Client: What is the target, and where does the binder sit?

Consultant: It is a DUF192 domain-containing protein from a Chloroflexota bacterium, possibly just one domain of it. The site consists mainly of two loops, with a nearby helix and strand residues at its margins.

Client: The binder is an 84-residue minibinder, and these are the sequences.

Target: MPFRPFCLAVLLFASVSLPCQAQQEMSAGCDTSSTGPYAEFEIDGQPRIDPLEVARTEQQHEVGLMYRESLPSNGGMVFVYQRQATEGYWMHNTLLPLSIAWIDQNGTIVDIQDMQPQTDDVHFPAAPYWYALEVNQGWFVEHGVGVGQQVVFCLGN

Starting binder: EEEFVFDSDEDVDEILDELEEVLEGFGNADRVREYLRNMIEYFLEELDAEEIRIRISKDGRPIEFIVKNEDGDEEVYSAFRENQ

In silico complex, binder last:
């Protein structure tokens, strides 16, 4: 029995035996040669938000894109949640005109809104979400991105 | 701020009508009403909530939902965080 194991990874699993079979499947959908986070839309042309900034912590969510004077034309920020989120967004201290998309756990866009810079009006999502994606205003329309379409986020870790 | 409590057997339109005077204090009452409808329906239909409590500021801004399931467990969902 000690001869069986994870045949190819025995050193990593000295105390565990695994069947000798194909390597663990690689994660699908992400470009393994990418140098940083990006979002890809599952439509013709597969447009991307790249570079993509990632906000994970409460403090990163609070800052967001506040005070930014520019954003690369295909750049954006994704706000990542660890469970269903329902909160609205505003443009407090946010100088750039932005569009926001809310995306559910399955990568489906549930709502898109344009937001005017330096306004305190709250933009409320049409449905619960797991991701909010902010981009330069008009980017979604320009690239044919709309509600009901799929997004893949490739965030590294 | 005010807190409104609703059971799973209440009609959503009746819930929203009860909130109408409070929501009229907030500048986007129609949009806030639609948002509240969508979230209440989600909690009732997708999460099988038995009770929903809605906290609203005195000026009519929704603050949070406190959602109780059939086991008596509560979860809090934010409607707006000022630090965003």
């Amino acid at each position: 029995m000690p001869f069986r194991p994870f045949c190819l990874a025995v050193l990593l699993f000295a105390s565990v035996s695994l069947p000798c079979q194909a390597q663990q499947e690689m994660s699908a959908g992400c470009d393994t040669s990418s140098t940083g986070p990006y979002a890809e839309f599952e439509i013709d042309g597969q447009p991307r938000i790249d570079p993509l900034e990632v906000a994970r912590t409460e403090q990163q969510h609070e800052v967001g894109l506040m005070y930014r004077e520019s954003l690369p034309s295909n750049g954006g920020m994704v706000f990542v949640y660890q469970r269903q989120a329902t909160e609205g967004y505003w443009m407090h201290n946010t100088l750039l005109p932005l569009s926001i998309a809310w995306i559910d756990q399955n990568g489906t866009i549930v709502d898109i809104q344009d937001m005017q810079p330096q306004t305190d009006d709250v933009h409320f999502p049409a449905a619960p979400y797991w991701y909010a994606l902010e981009v330069n205003q008009g980017w979604f329309v320009e690239h044919g991105v709309g509600v009901g379409q799929q997004v893949v986020f490739c965030l590294g870790n | 701020e005010e807190e409104f409590v609703f059971d799973s057997d209440e009609d959503v339109d009746e819930i929203l009508d009860e909130l109408e005077e409070v929501l009229e204090g907030f500048g986007n009452a129609d949009r806030v009403r639609e948002y509240l409808r969508n979230m209440i329906e989600y909690f009732l239909e997708e999460l099988d909530a038995e009770e929903i409590r809605i906290r609203i500021s005195k000026d009519g801004r929704p603050i949070e939902f406190i959602v109780k399931n059939e086991d008596g467990d509560e979860e809090v969902y934010s409607a707006f965080r000022e630090n965003q």

How do they meet?

Consultant: The binder's second helix lies against target F124 to P128, while its fourth strand and the following loop run along target R83 to W90. All structures and effects here come from computer predictions of the interface, not from measurements. Each step is compared with the incumbent, the best design so far.

Client: The first edit is Q84M. Binder Q84 hydrogen-bonds through the backbone to target W90.

Consultant: Computed binding stays about level, so the starting design remains the incumbent. Methionine rests against W90, and that nonpolar contact may make up for the missing hydrogen bond.

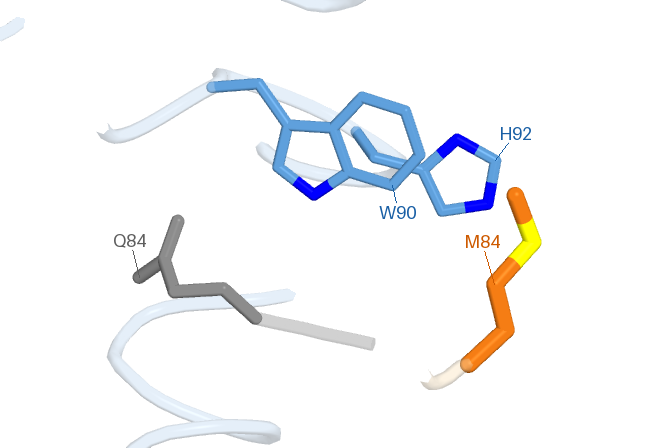
Q84M beside target W90 and H92, with the old side chain gray, the new one orange and target residues blue. In every panel, a dashed line is a polar contact in that particular model; only those that persist from model to model count as bonds in the text.

Client: What about P62F? This binder loop proline lies against target F124.

Consultant: It is predicted to destabilize the complex severely, and is dropped. Phenylalanine finds no lasting contact, while binder V76 loses its hydrogen bond to target R83 and binder R81 its salt bridge to target E87. The loop may need proline's compact, rigid shape.

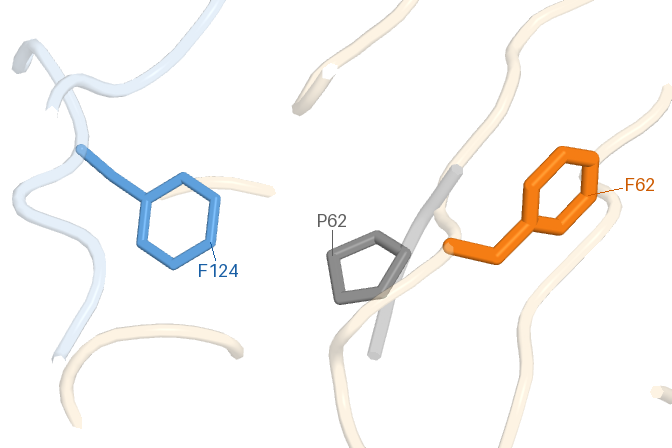
P62F with target F124.

Client: On the binder's fourth strand, E75 forms a salt bridge with target R83. What does E75H do?

Consultant: Computed binding goes down, so glutamate stays. Histidine makes no stable contact, and the same V76 and R81 interactions disappear. Being mostly uncharged, it is probably a poor partner for arginine.

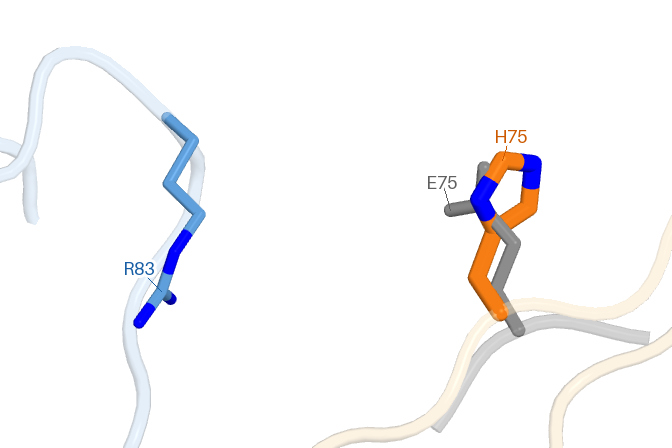
E75H with target R83.

Client: Next is Q84E, again at the binder residue that hydrogen-bonds to target W90.

Consultant: This is predicted to be harmless, but does not displace the incumbent. Glutamate has no consistent partner. Binder Y77 gains contact with the target's own Q84, and the R81 salt bridge goes. Neither that bridge nor the W90 hydrogen bond seems indispensable.

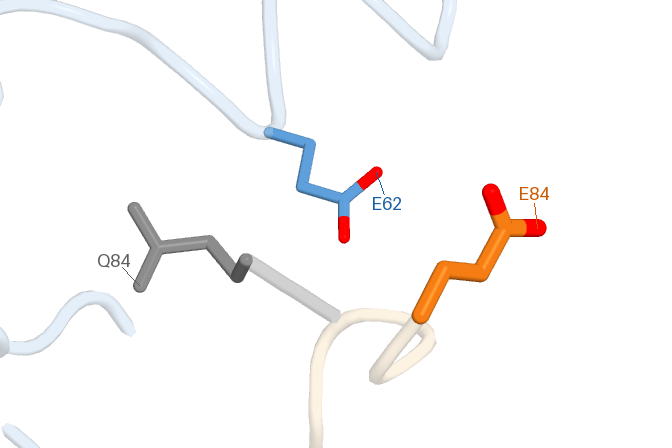
Q84E with target E62.

Client: And F43T, in the binder's second helix? The phenylalanine only grazes target T86.

Consultant: Computed binding goes down sharply, and the edit is discarded. The variant has no reliable placement on the target. So faint a contact hardly explains this; the ring may instead support the binder's own fold.

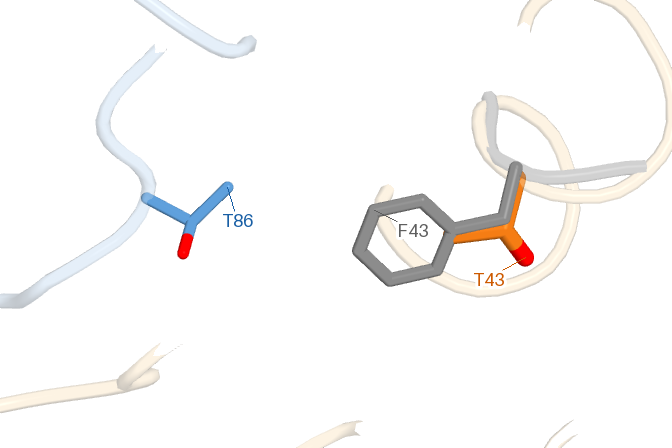
F43T overlaid on the earlier pose, with target T86.

Client: G27P changes a binder loop glycine that has no regular contact with the target.

Consultant: It is predicted to be helpful, and this design becomes the incumbent. Proline stays clear of the target too. Binder F80 trades target W90 for F124, binder P62 leaves F124, and binder N38 loses its hydrogen bond to the backbone of target A126. Those changes offer no clear explanation, but proline may stiffen the loop leading into the second helix.

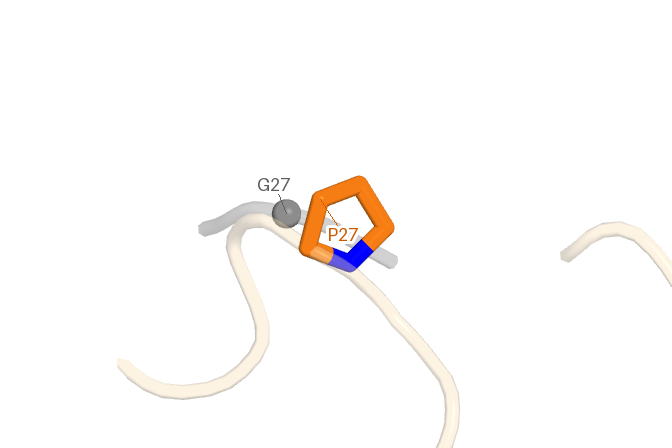
G27P, with no target residue near enough to draw.

Client: With that proline in place, what about Y77N? Binder Y77 leans on target Q84 and T86.

Consultant: The edit is predicted to be very harmful, so tyrosine is retained. No trustworthy binding arrangement emerges. Small, polar asparagine presumably cannot replace the broad surface the ring presents to the target loop.

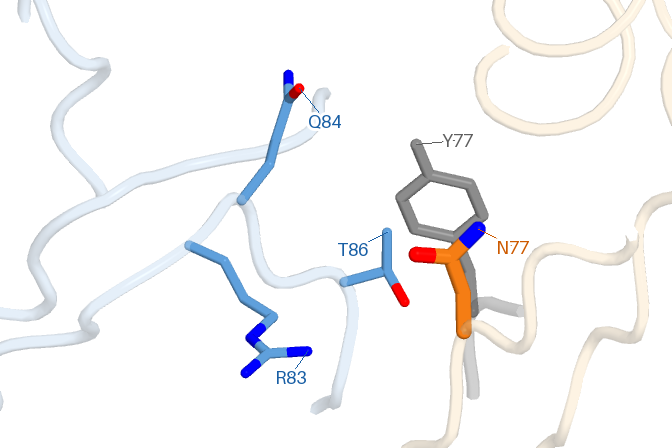
Y77N with target R83, Q84 and T86.

Client: Then A79M, where the binder's backbone hydrogen-bonds to that of target G88.

Consultant: Computed binding hardly moves, and the incumbent stands. The backbone bond survives, methionine and binder V32 both reach target F124, and the N38 hydrogen bond and R81 salt bridge return. There appears to be room for a longer side chain, though the extra contacts bring no predicted advantage.

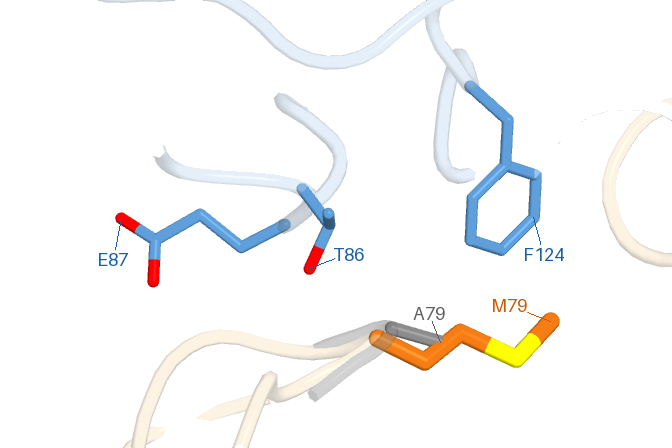
A79M with target T86, E87 and F124.

Client: How does F80M fare? Binder F80 sits against target V122 and F124.

Consultant: It is predicted to destabilize the complex greatly, and is not kept. Methionine touches the same two residues, and the N38 and R81 interactions reappear, so the contacts do not explain the drop. A flat, rigid ring may fit this hydrophobic patch better than a flexible chain.

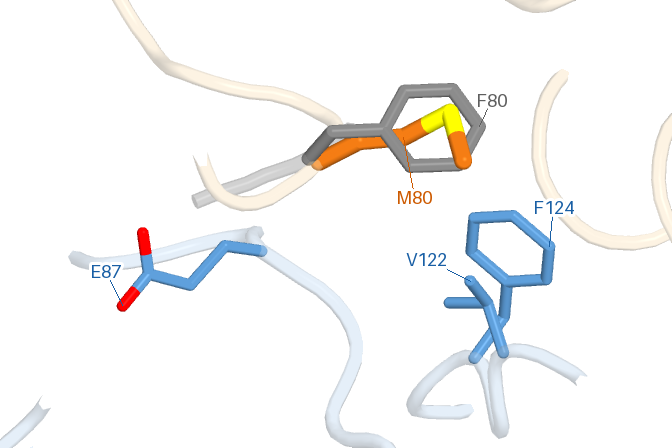
F80M with target E87, V122 and F124.

Client: R31Q is in the binder's second helix, where arginine just brushes target D121, V122 and F124.

Consultant: Computed binding goes up, making the design with G27P and R31Q the incumbent. Glutamine settles against F124, and binder R81 regains its salt bridge with target E87. A shorter, neutral side chain plausibly suits the edge of this hydrophobic patch better than a charged one.

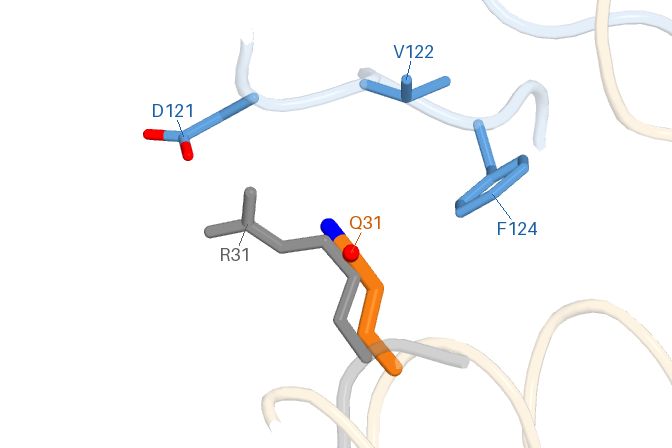
R31Q with target D121, V122 and F124.

Client: Binder N83 touches target E62 and hydrogen-bonds to it. What happens with N83Y?

Consultant: That is predicted to be harmful, so asparagine stays. Tyrosine still touches E62, but without the hydrogen bond, and the binder shifts. Binder V32 and P62 gain target F124 and binder F80 gains W90, while binder N38 comes away from A126 and Y77 from target Q84 and T86. The bulky ring may be pushing the binder out of position.

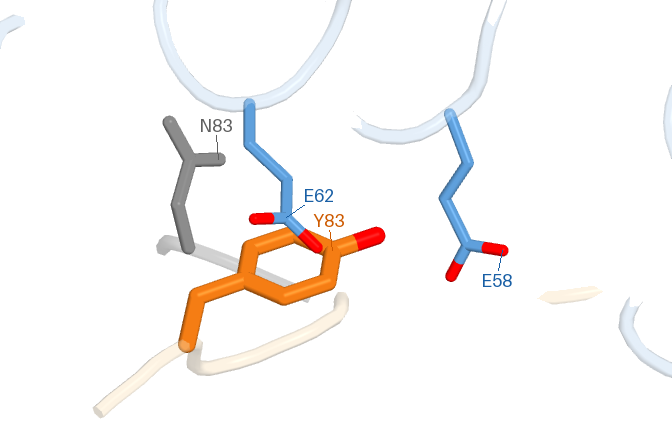
N83Y with target E58 and E62.

Client: In this incumbent, binder Q84 rests on target W90. What about Q84A?

Consultant: Computed binding goes down steeply, and the edit is rejected. Alanine only skims target M66 and W90. Binder V32 gains target F124, but F80 loses it, and the R81 salt bridge and N83 hydrogen bond vanish. Since methionine and glutamate are tolerated in the starting design, side-chain length may matter more here than any particular contact.

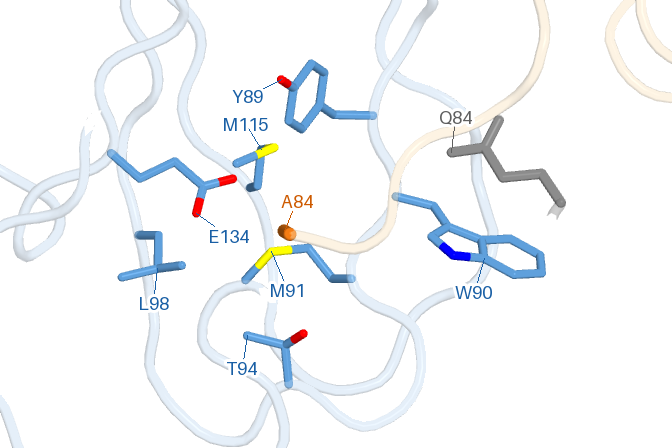
Q84A with target Y89, W90, M91, T94, L98, M115 and E134.

Client: Y77N comes up again, now alongside R31Q. The binder tyrosine still contacts target Q84 and T86.

Consultant: Once more it is predicted to destabilize the complex badly, and is dropped. The binder has no dependable position, suggesting that the gain from R31Q cannot offset losing this ring.

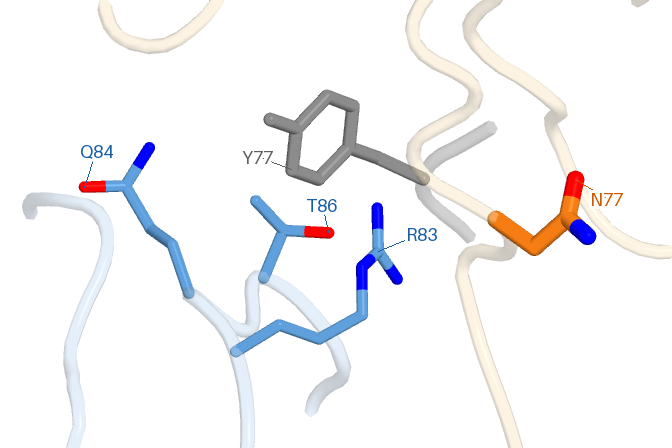
Y77N overlaid on the earlier pose, with target R83, Q84 and T86.

Client: What of S78T? Binder S78 makes backbone hydrogen bonds with target T86 and E87.

Consultant: A large fall in computed binding leaves serine in place. Threonine keeps both bonds, but binder R81 loses its hydrogen bonds to target Y89 and the H61 backbone, along with its packing against Y89. The added methyl group may crowd the strand's end and displace the following loop.

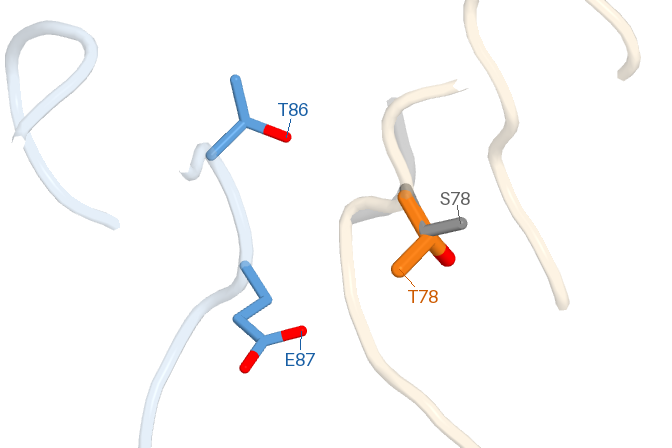
S78T with target T86 and E87.

Client: F43I returns to the binder phenylalanine that lightly touches target T86.

Consultant: It is predicted to be strongly harmful, so the incumbent is unchanged. No convincing docked arrangement is found. Hydrophobicity alone seems insufficient, perhaps because branched isoleucine, like threonine, cannot fill the ring's space.

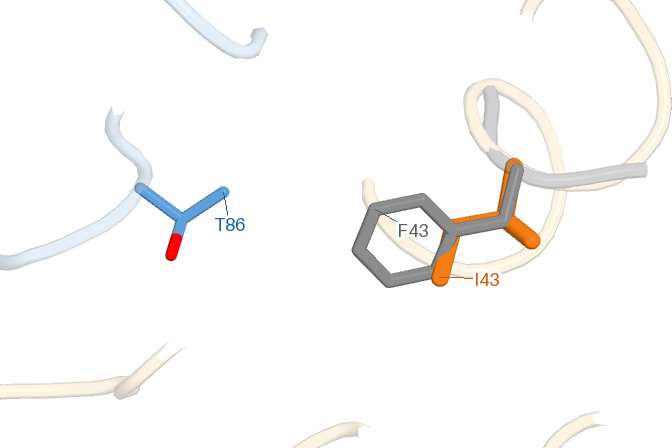
F43I overlaid on the earlier pose, with target T86.

Client: And F43Y, at that same position on the fringe of target T86?

Consultant: Computed binding goes down a long way, and phenylalanine stays. Again the binder's placement is uncertain. All three replacements suggest a snug, nonpolar space that suits neither a smaller side chain nor an added hydroxyl.

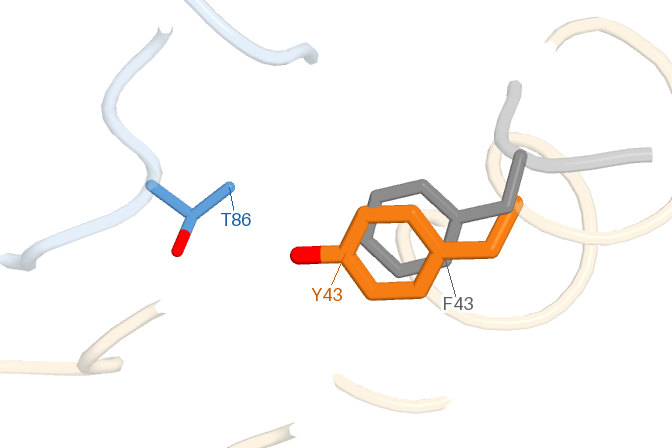
F43Y with target T86.

Client: Which design is best overall?

Consultant: The one carrying G27P and R31Q. Its computed binding is far above that of the start, and its interface is confidently predicted.

Final binder: EEEFVFDSDEDVDEILDELEEVLEGFPNADQVREYLRNMIEYFLEELDAEEIRIRISKDGRPIEFIVKNEDGDEEVYSAFRENQ

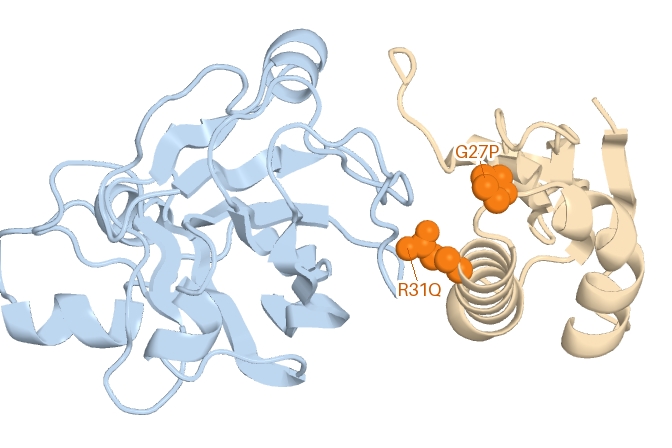
The final complex, with the target pale blue, the binder pale orange and the side chains that differ from the start as orange spheres.

Client: So what does this target want from a binder?

Consultant: The predictions favor a strand and loop, binder V76 to A79, whose backbone hydrogen-bonds along target R83 to G88. That stretch does best with an acidic E75 facing target R83, an aromatic Y77 over target Q84 and T86, and a small S78. Binder Y35, N38, M39 and Y42 form the helical face against target Q84, T86 and F124 to P128, though no edit tests them.

Around target V122 and F124, the predictions favor an aromatic binder F80 and a neutral Q31. In the binder's tail, R81 engages target H61, E87 and Y89, a compact, polar N83 hydrogen-bonds to target E62, and position 84 seems to need a fairly long side chain near target W90. With little or no target contact, binder P27, F43 and P62 probably help by holding its shape.

The changes to avoid are removing the rings at binder 77 and 80, replacing F43, losing the charge at 75, adding bulk at 62, 78 or 83, and trimming 84 to alanine. More contacts do not by themselves mean better predicted binding.